Student: The target is L-fuculose-phosphate aldolase from Lebetimonas. Its site is mostly helical, mixing hydrophobic and charged side chains.

Target: MPVDFYINEFILAARVLQEKNMLNIGFGSISLKTGTDTMIINKKDTCIKEENFYIQVNINNKTLAYKESNEDVDIHSKIYKEISYAKTILNIFLPDIVAYSIMHQKFNPMDAHGRKYFNNIKIIEDYNNEKNLNKLLETLKKDEITIIKAQSIFIISRDIKEALKKAFILNNSAKILLKIPH

Starting minibinder: GLNFDDNDEAFFDRLYATRMGTEENMQELTDAQEETVALIADVRAALENGDAESPEEEAALRAELKKLQNDFVRFGEEYGIVKRYYEEAQAAA

Tutor: Every structure and binding outcome here is computed, not measured. Each design modifies the best binder so far, the incumbent, and is compared with it.

Student: Should valine in place of Asp8, glycine in place of Met20 and leucine in place of Lys67 weaken binding?

Tutor: Yes, predicted binding is far worse. No reliable complex emerges, perhaps because glycine cannot fill Met20's place against target Phe5, Asn8, Glu9 and Leu12.

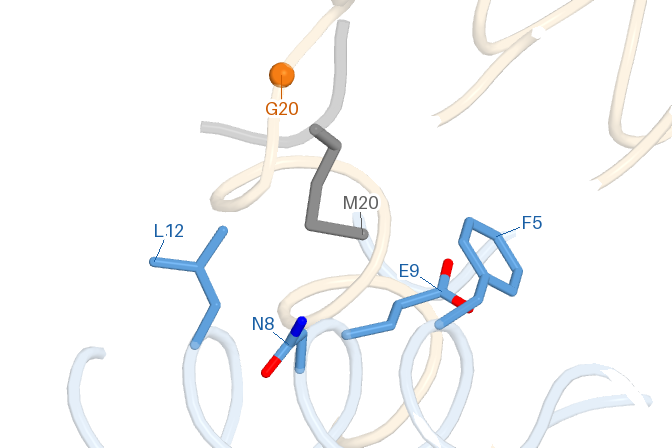
Glycine (orange) in place of Met20 (gray), overlaid on the earlier pose, with target Phe5, Asn8, Glu9 and Leu12 (blue). Here and below, any dashes link polar atoms that lie close in one sampled model; the text counts only contacts that most of the models share.

Student: With isoleucine in place of Phe12 and aspartate in place of Glu78, does binding go down?

Tutor: No, it is predicted to rise, and both carry forward. Ile12 stays against target Leu164 and Phe168. The shorter Asp78 keeps the salt bridge to target Lys87, hydrogen-bonds to Tyr6 and may escape repulsion from target Glu9.

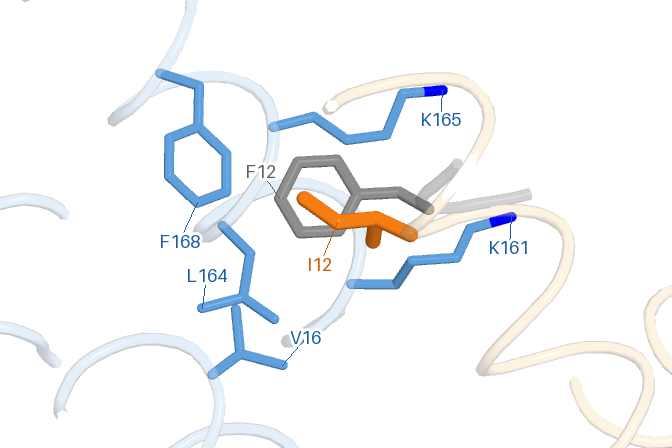
Isoleucine in place of Phe12, with target Leu164, Lys165 and Phe168.

Student: Does serine in place of Asn25, with lysine in place of Asp78, lose or gain affinity?

Tutor: It loses much of its predicted affinity, with no dependable placement. Lysine probably repels target Lys87, the aspartate's former partner.

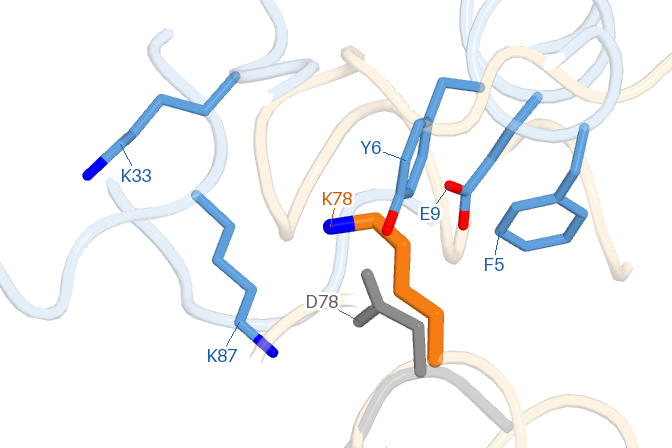
Lysine in place of Asp78, overlaid on the earlier pose near target Tyr6 and Lys87.

Student: Would leucine in place of both Met20 and Arg74 hurt the grip?

Tutor: No, the modelled grip improves, making this the incumbent. Leu20 keeps methionine's partners. Leu74 rests against target Gly35 and Lys87, plausibly relieving repulsion between arginine and that lysine.

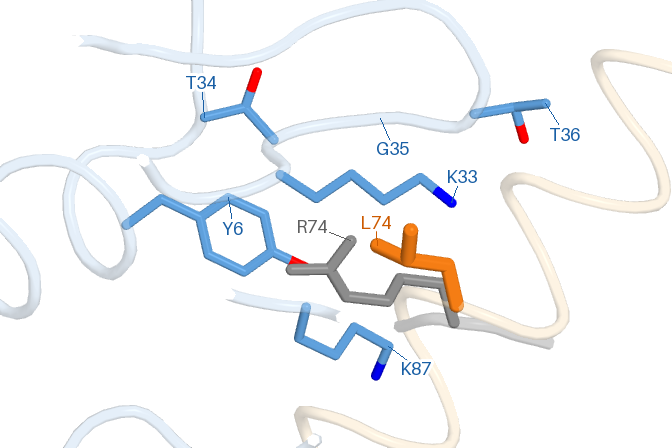
Leucine in place of Arg74, with target Lys33, Gly35 and Lys87.

Student: Should a design with arginine in place of Phe75 and glutamine in place of Tyr85 bind worse?

Tutor: Yes, it is predicted to. Arg75 still meets target Tyr6, but Gln85 gives up tyrosine's hydrogen bond to target Asp159 and its packing against Lys161.

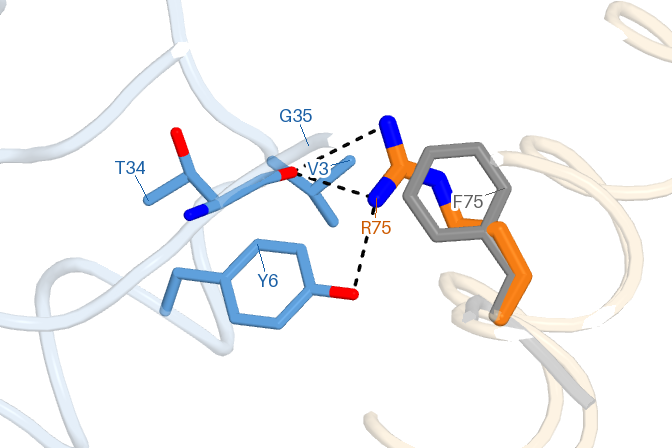
Arginine in place of Phe75, with target Tyr6 and Thr34.

Student: If I introduce asparagine in place of Leu20 and valine in place of Leu29, does binding fall?

Tutor: Yes, predicted binding drops. Val29 still reaches target Phe5, whereas polar Asn20 leaves it and only grazes Leu12, suggesting lost hydrophobic packing.

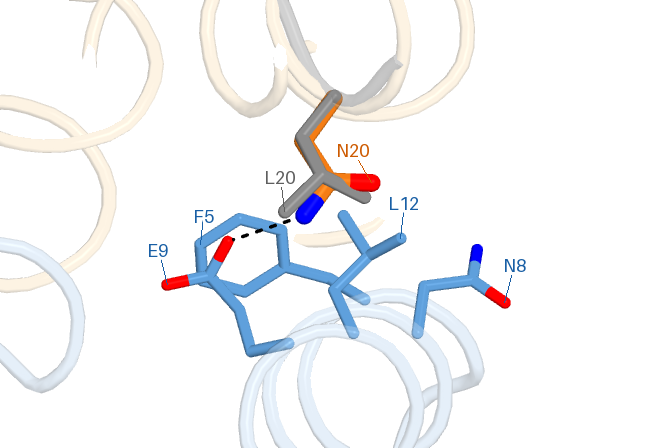
Asparagine in place of Leu20, with target Phe5 and Leu12.

Student: What happens to affinity with tyrosine in place of Phe4 and aspartate in place of Glu28?

Tutor: Neither gain nor loss is predicted, so the incumbent stays. Tyr4 keeps a ring against target Val16 and Lys20. Its new backbone hydrogen bond to Lys20 may offset the one Asp28 loses to target Phe5.

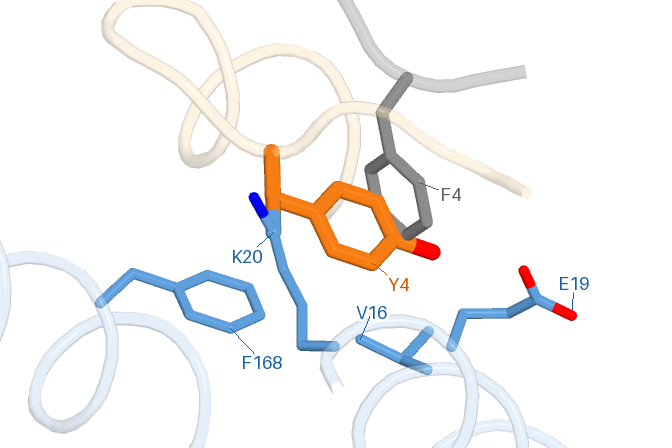
Tyrosine in place of Phe4 near target Val16 and Lys20, with the old binder overlaid on the new pose.

Student: Would proline in place of Leu15, lysine in place of Glu28 and leucine in place of Asp78 loosen the grip?

Tutor: Yes, severely, according to the prediction, which finds no convincing arrangement. Proline may distort the first helix beside target Leu12, and Leu78 cannot form the salt bridge to target Lys87.

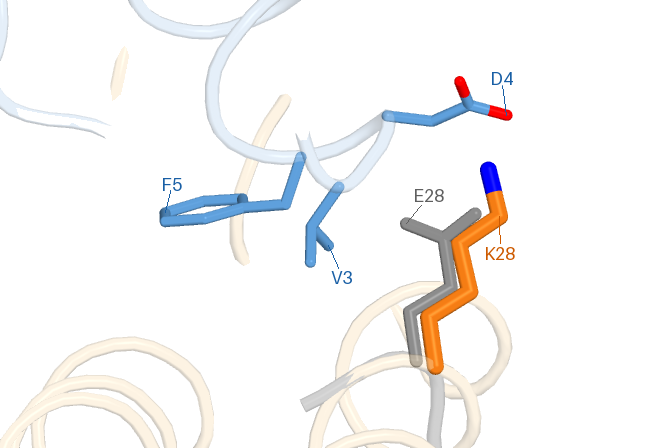
Lysine in place of Glu28, overlaid on the earlier pose near target Val3, Asp4 and Phe5.

Student: Should alanine in place of Glu28 and arginine in place of Tyr85 make binding worse?

Tutor: No, it is expected to be about the same, and neither is kept. Ala28 loses target Val3, Asp4 and Phe5, while Arg85 perhaps compensates through salt bridges to target Glu9 and Asp159.

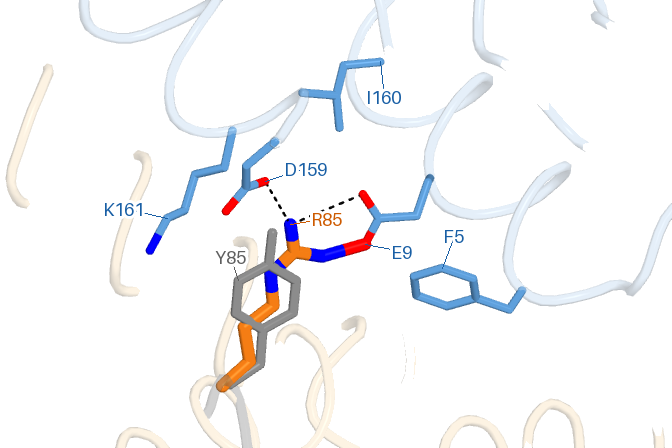
Arginine in place of Tyr85, with target Glu9, Asp159 and Lys161.

Student: With glycine in place of Leu15, glutamine in place of Tyr16 and tryptophan in place of Tyr85, does binding drop?

Tutor: Yes, predicted binding plummets, and the binder's position is uncertain. Leu15 and Tyr16 both cover target Leu12 in the incumbent, so replacing them probably strips away central packing.

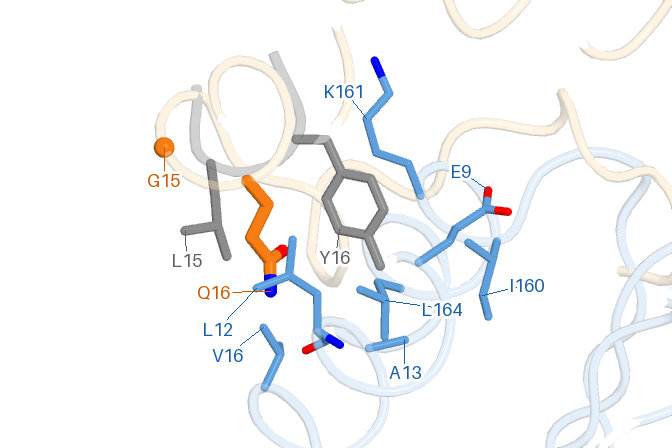
Glutamine in place of Tyr16 and glycine in place of Leu15, overlaid on the earlier pose near target Leu12 and Leu164.

Student: Is affinity lost or gained with glutamine in place of Phe4, leucine in place of Asp78 and histidine in place of Tyr85?

Tutor: A large loss is predicted, and the binder shifts. Gln4 leaves target Val16, Glu19 and Lys20, and Leu78 forfeits the bridge to target Lys87, although His85 hydrogen-bonds to target Glu9 and Lys161.

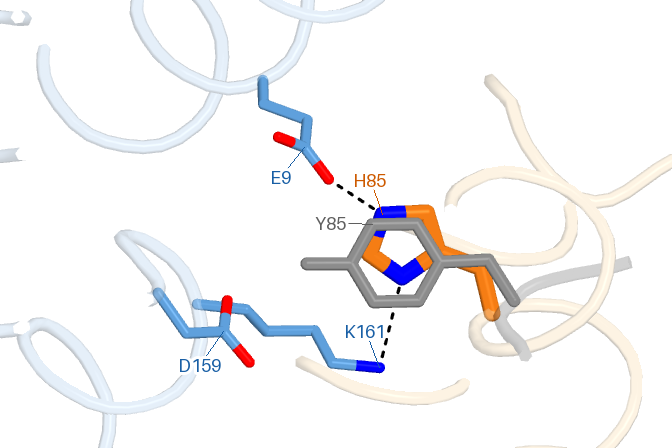
Histidine in place of Tyr85, with target Glu9, Asp159 and Lys161.

Student: Would tryptophan in place of Tyr16, methionine in place of Leu20 and isoleucine in place of Leu29 hurt?

Tutor: No, computed binding improves, and all three carry forward. Trp16 spreads its larger ring onto target Glu9 and Ala13 while retaining Leu12, Ile160, Lys161 and Leu164. The other two keep the same partners, though no substitution's share is isolated.

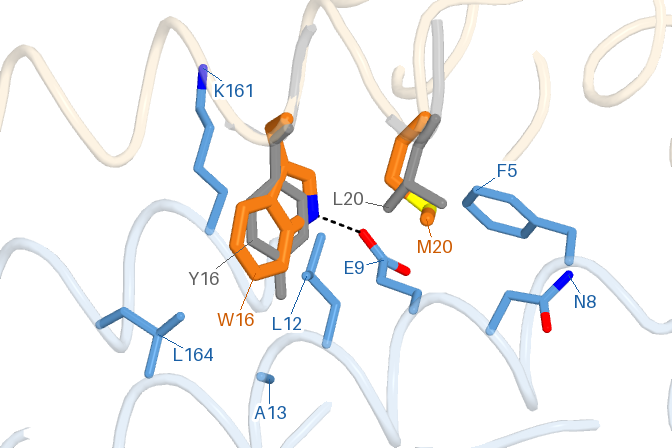
Tryptophan in place of Tyr16 and methionine in place of Leu20, with target Phe5, Glu9, Leu12 and Ala13.

Student: Should aspartate in place of Ile12 and threonine in place of Trp16 weaken binding?

Tutor: Yes, predicted binding is far worse, with no trustworthy fit. Aspartate would bring charge against target Val16 and Phe168, and threonine is probably too small for tryptophan's space.

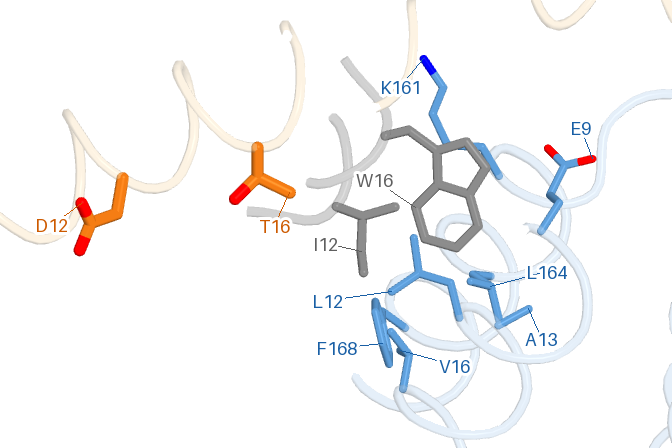
Threonine in place of Trp16 and aspartate in place of Ile12, overlaid on the earlier pose near target Leu12, Val16 and Phe168.

Student: If I put glutamate in place of Phe4 and histidine in place of Asp71, does binding go down?

Tutor: Yes, modelled binding drops sharply. Glu4 loses the packing against target Lys20, yet His71 still hydrogen-bonds to target Thr36. The contacts hardly explain so large a fall.

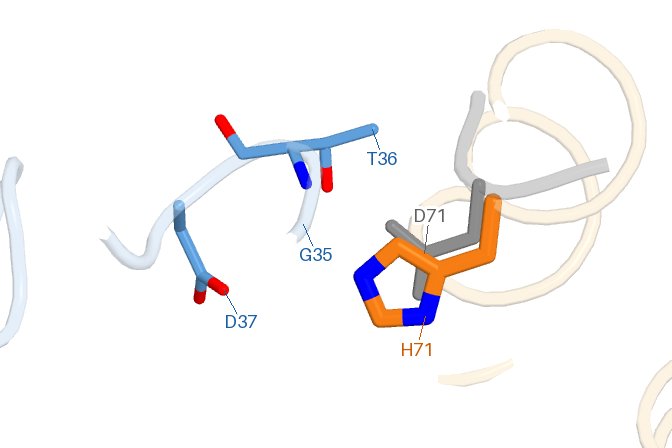
Histidine in place of Asp71, with target Gly35, Thr36 and Asp37.

Student: Does glutamine in place of Glu28, with leucine in place of both Ile29 and Ile81, lose or gain affinity?

Tutor: It gains predicted affinity and becomes the incumbent. Neutral Gln28 keeps the hydrogen bond to target Phe5's backbone, presumably without repelling Asp4. Leu29 adds contact with target Tyr6, and Leu81 stays against target Asp159.

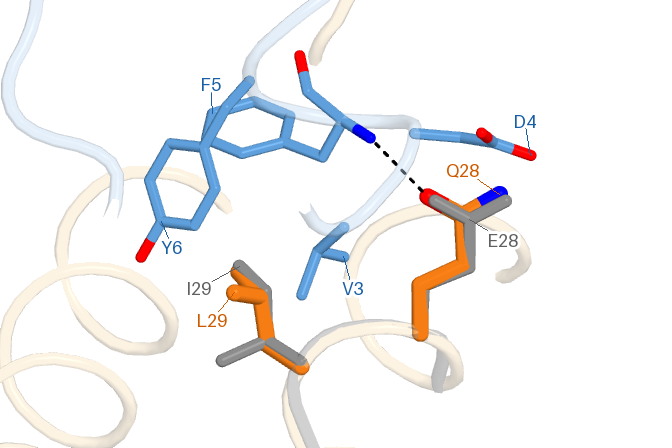
Glutamine in place of Glu28 and leucine in place of Ile29, with target Asp4, Phe5 and Tyr6.

Student: Would tryptophan in place of Ile12, isoleucine in place of Leu15 and serine in place of Asp71 hurt the grip?

Tutor: Yes, the predicted grip weakens greatly. Trp12 adds target Leu164, but its bulk may disturb neighbours, as binder Asp8 loses target Lys20 and Phe168. Ile15 also leaves target Leu12, and Ser71 misses target Thr36's backbone.

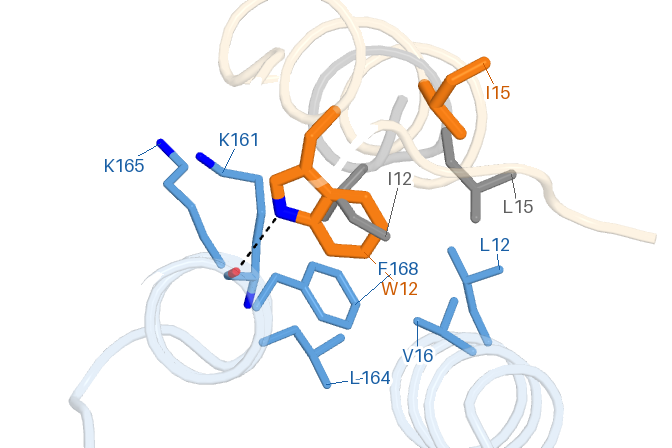
Tryptophan in place of Ile12 and isoleucine in place of Leu15, with target Leu12, Leu164 and Phe168.

Student: Should a design with methionine in place of Trp16 and histidine in place of Met20 bind worse?

Tutor: Yes, far worse in the prediction. Met16 loses target Leu12, Ala13, Ile160 and Leu164, likely leaving that hydrophobic patch underfilled. His20 keeps methionine's partners but is more polar.

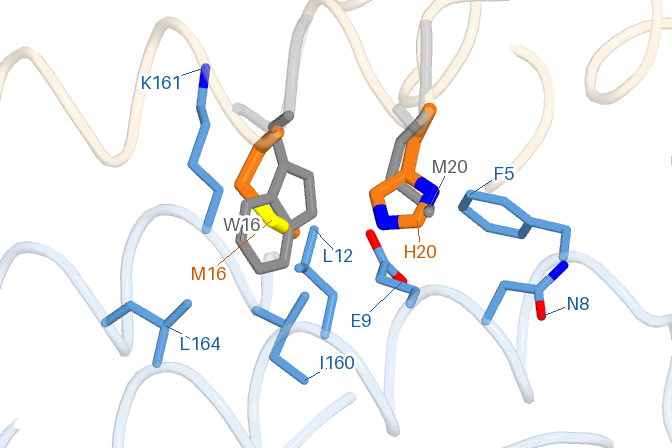
Methionine in place of Trp16 and histidine in place of Met20, with target Phe5, Leu12, Ile160 and Leu164.

Student: With glutamine in place of binder Glu9, glycine in place of Lys67 and tyrosine in place of Glu88, does binding fall?

Tutor: Yes, it is expected to drop. Gln9 loses the hydrogen bond to target His113, Gly67 only brushes target Thr36, and Tyr88 gives up the salt bridge to target Lys161.

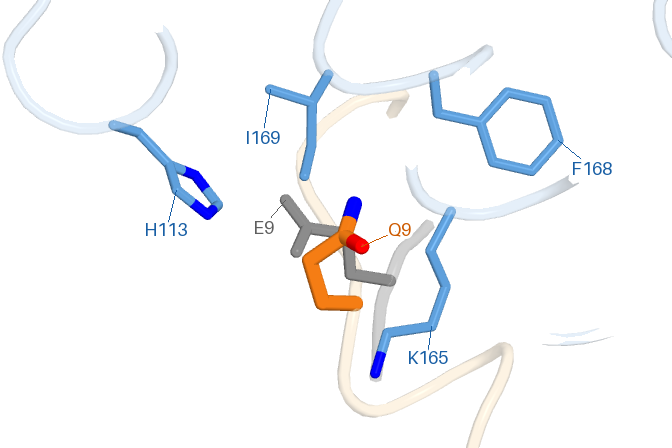
Glutamine in place of binder Glu9, with target His113, Lys165 and Ile169.

Student: Which design is best overall?

Tutor: The one carrying Ile12, Trp16, Gln28, Leu74, Asp78 and Leu81, predicted to bind far better than the start: GLNFDDNDEAFIDRLWATRMGTEENMQQLTDAQEETVALIADVRAALENGDAESPEEEAALRAELKKLQNDFVLFGEDYGLVKRYYEEAQAAA

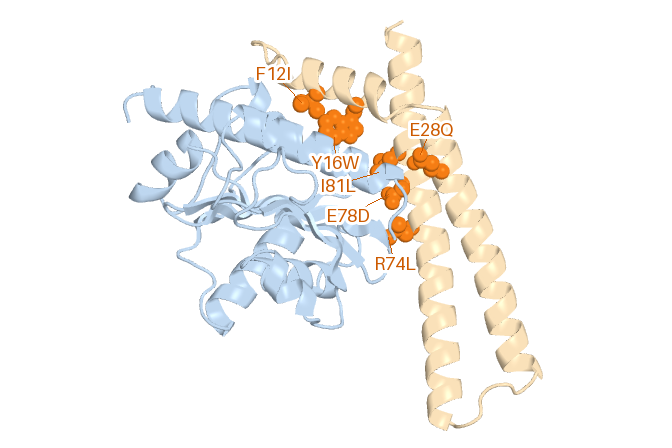
The final complex, target pale blue and binder pale orange, with side chains differing from the start as orange spheres.

Student: What does this target want from a binder?

Tutor: Substitutions come in groups, so individual preferences are inferred. The predictions favor a hydrophobic first helix over target Phe5, Leu12, Val16, Leu164 and Phe168: isoleucine at 12, leucine at 15, a large aromatic at 16, and methionine or leucine at 20, with a ring at loop position 4.

Around that core, they favor matched charges: aspartate at 78 for target Lys87, glutamate at 88 for target Lys161, and neutral residues at 28 and 74. They also favor keeping binder Glu9, Asp71 and Tyr85 hydrogen-bonded to target His113, Thr36 and Asp159, respectively. They disfavor small or polar residues in the core, proline or glycine in the first helix, and losing the acid at 78.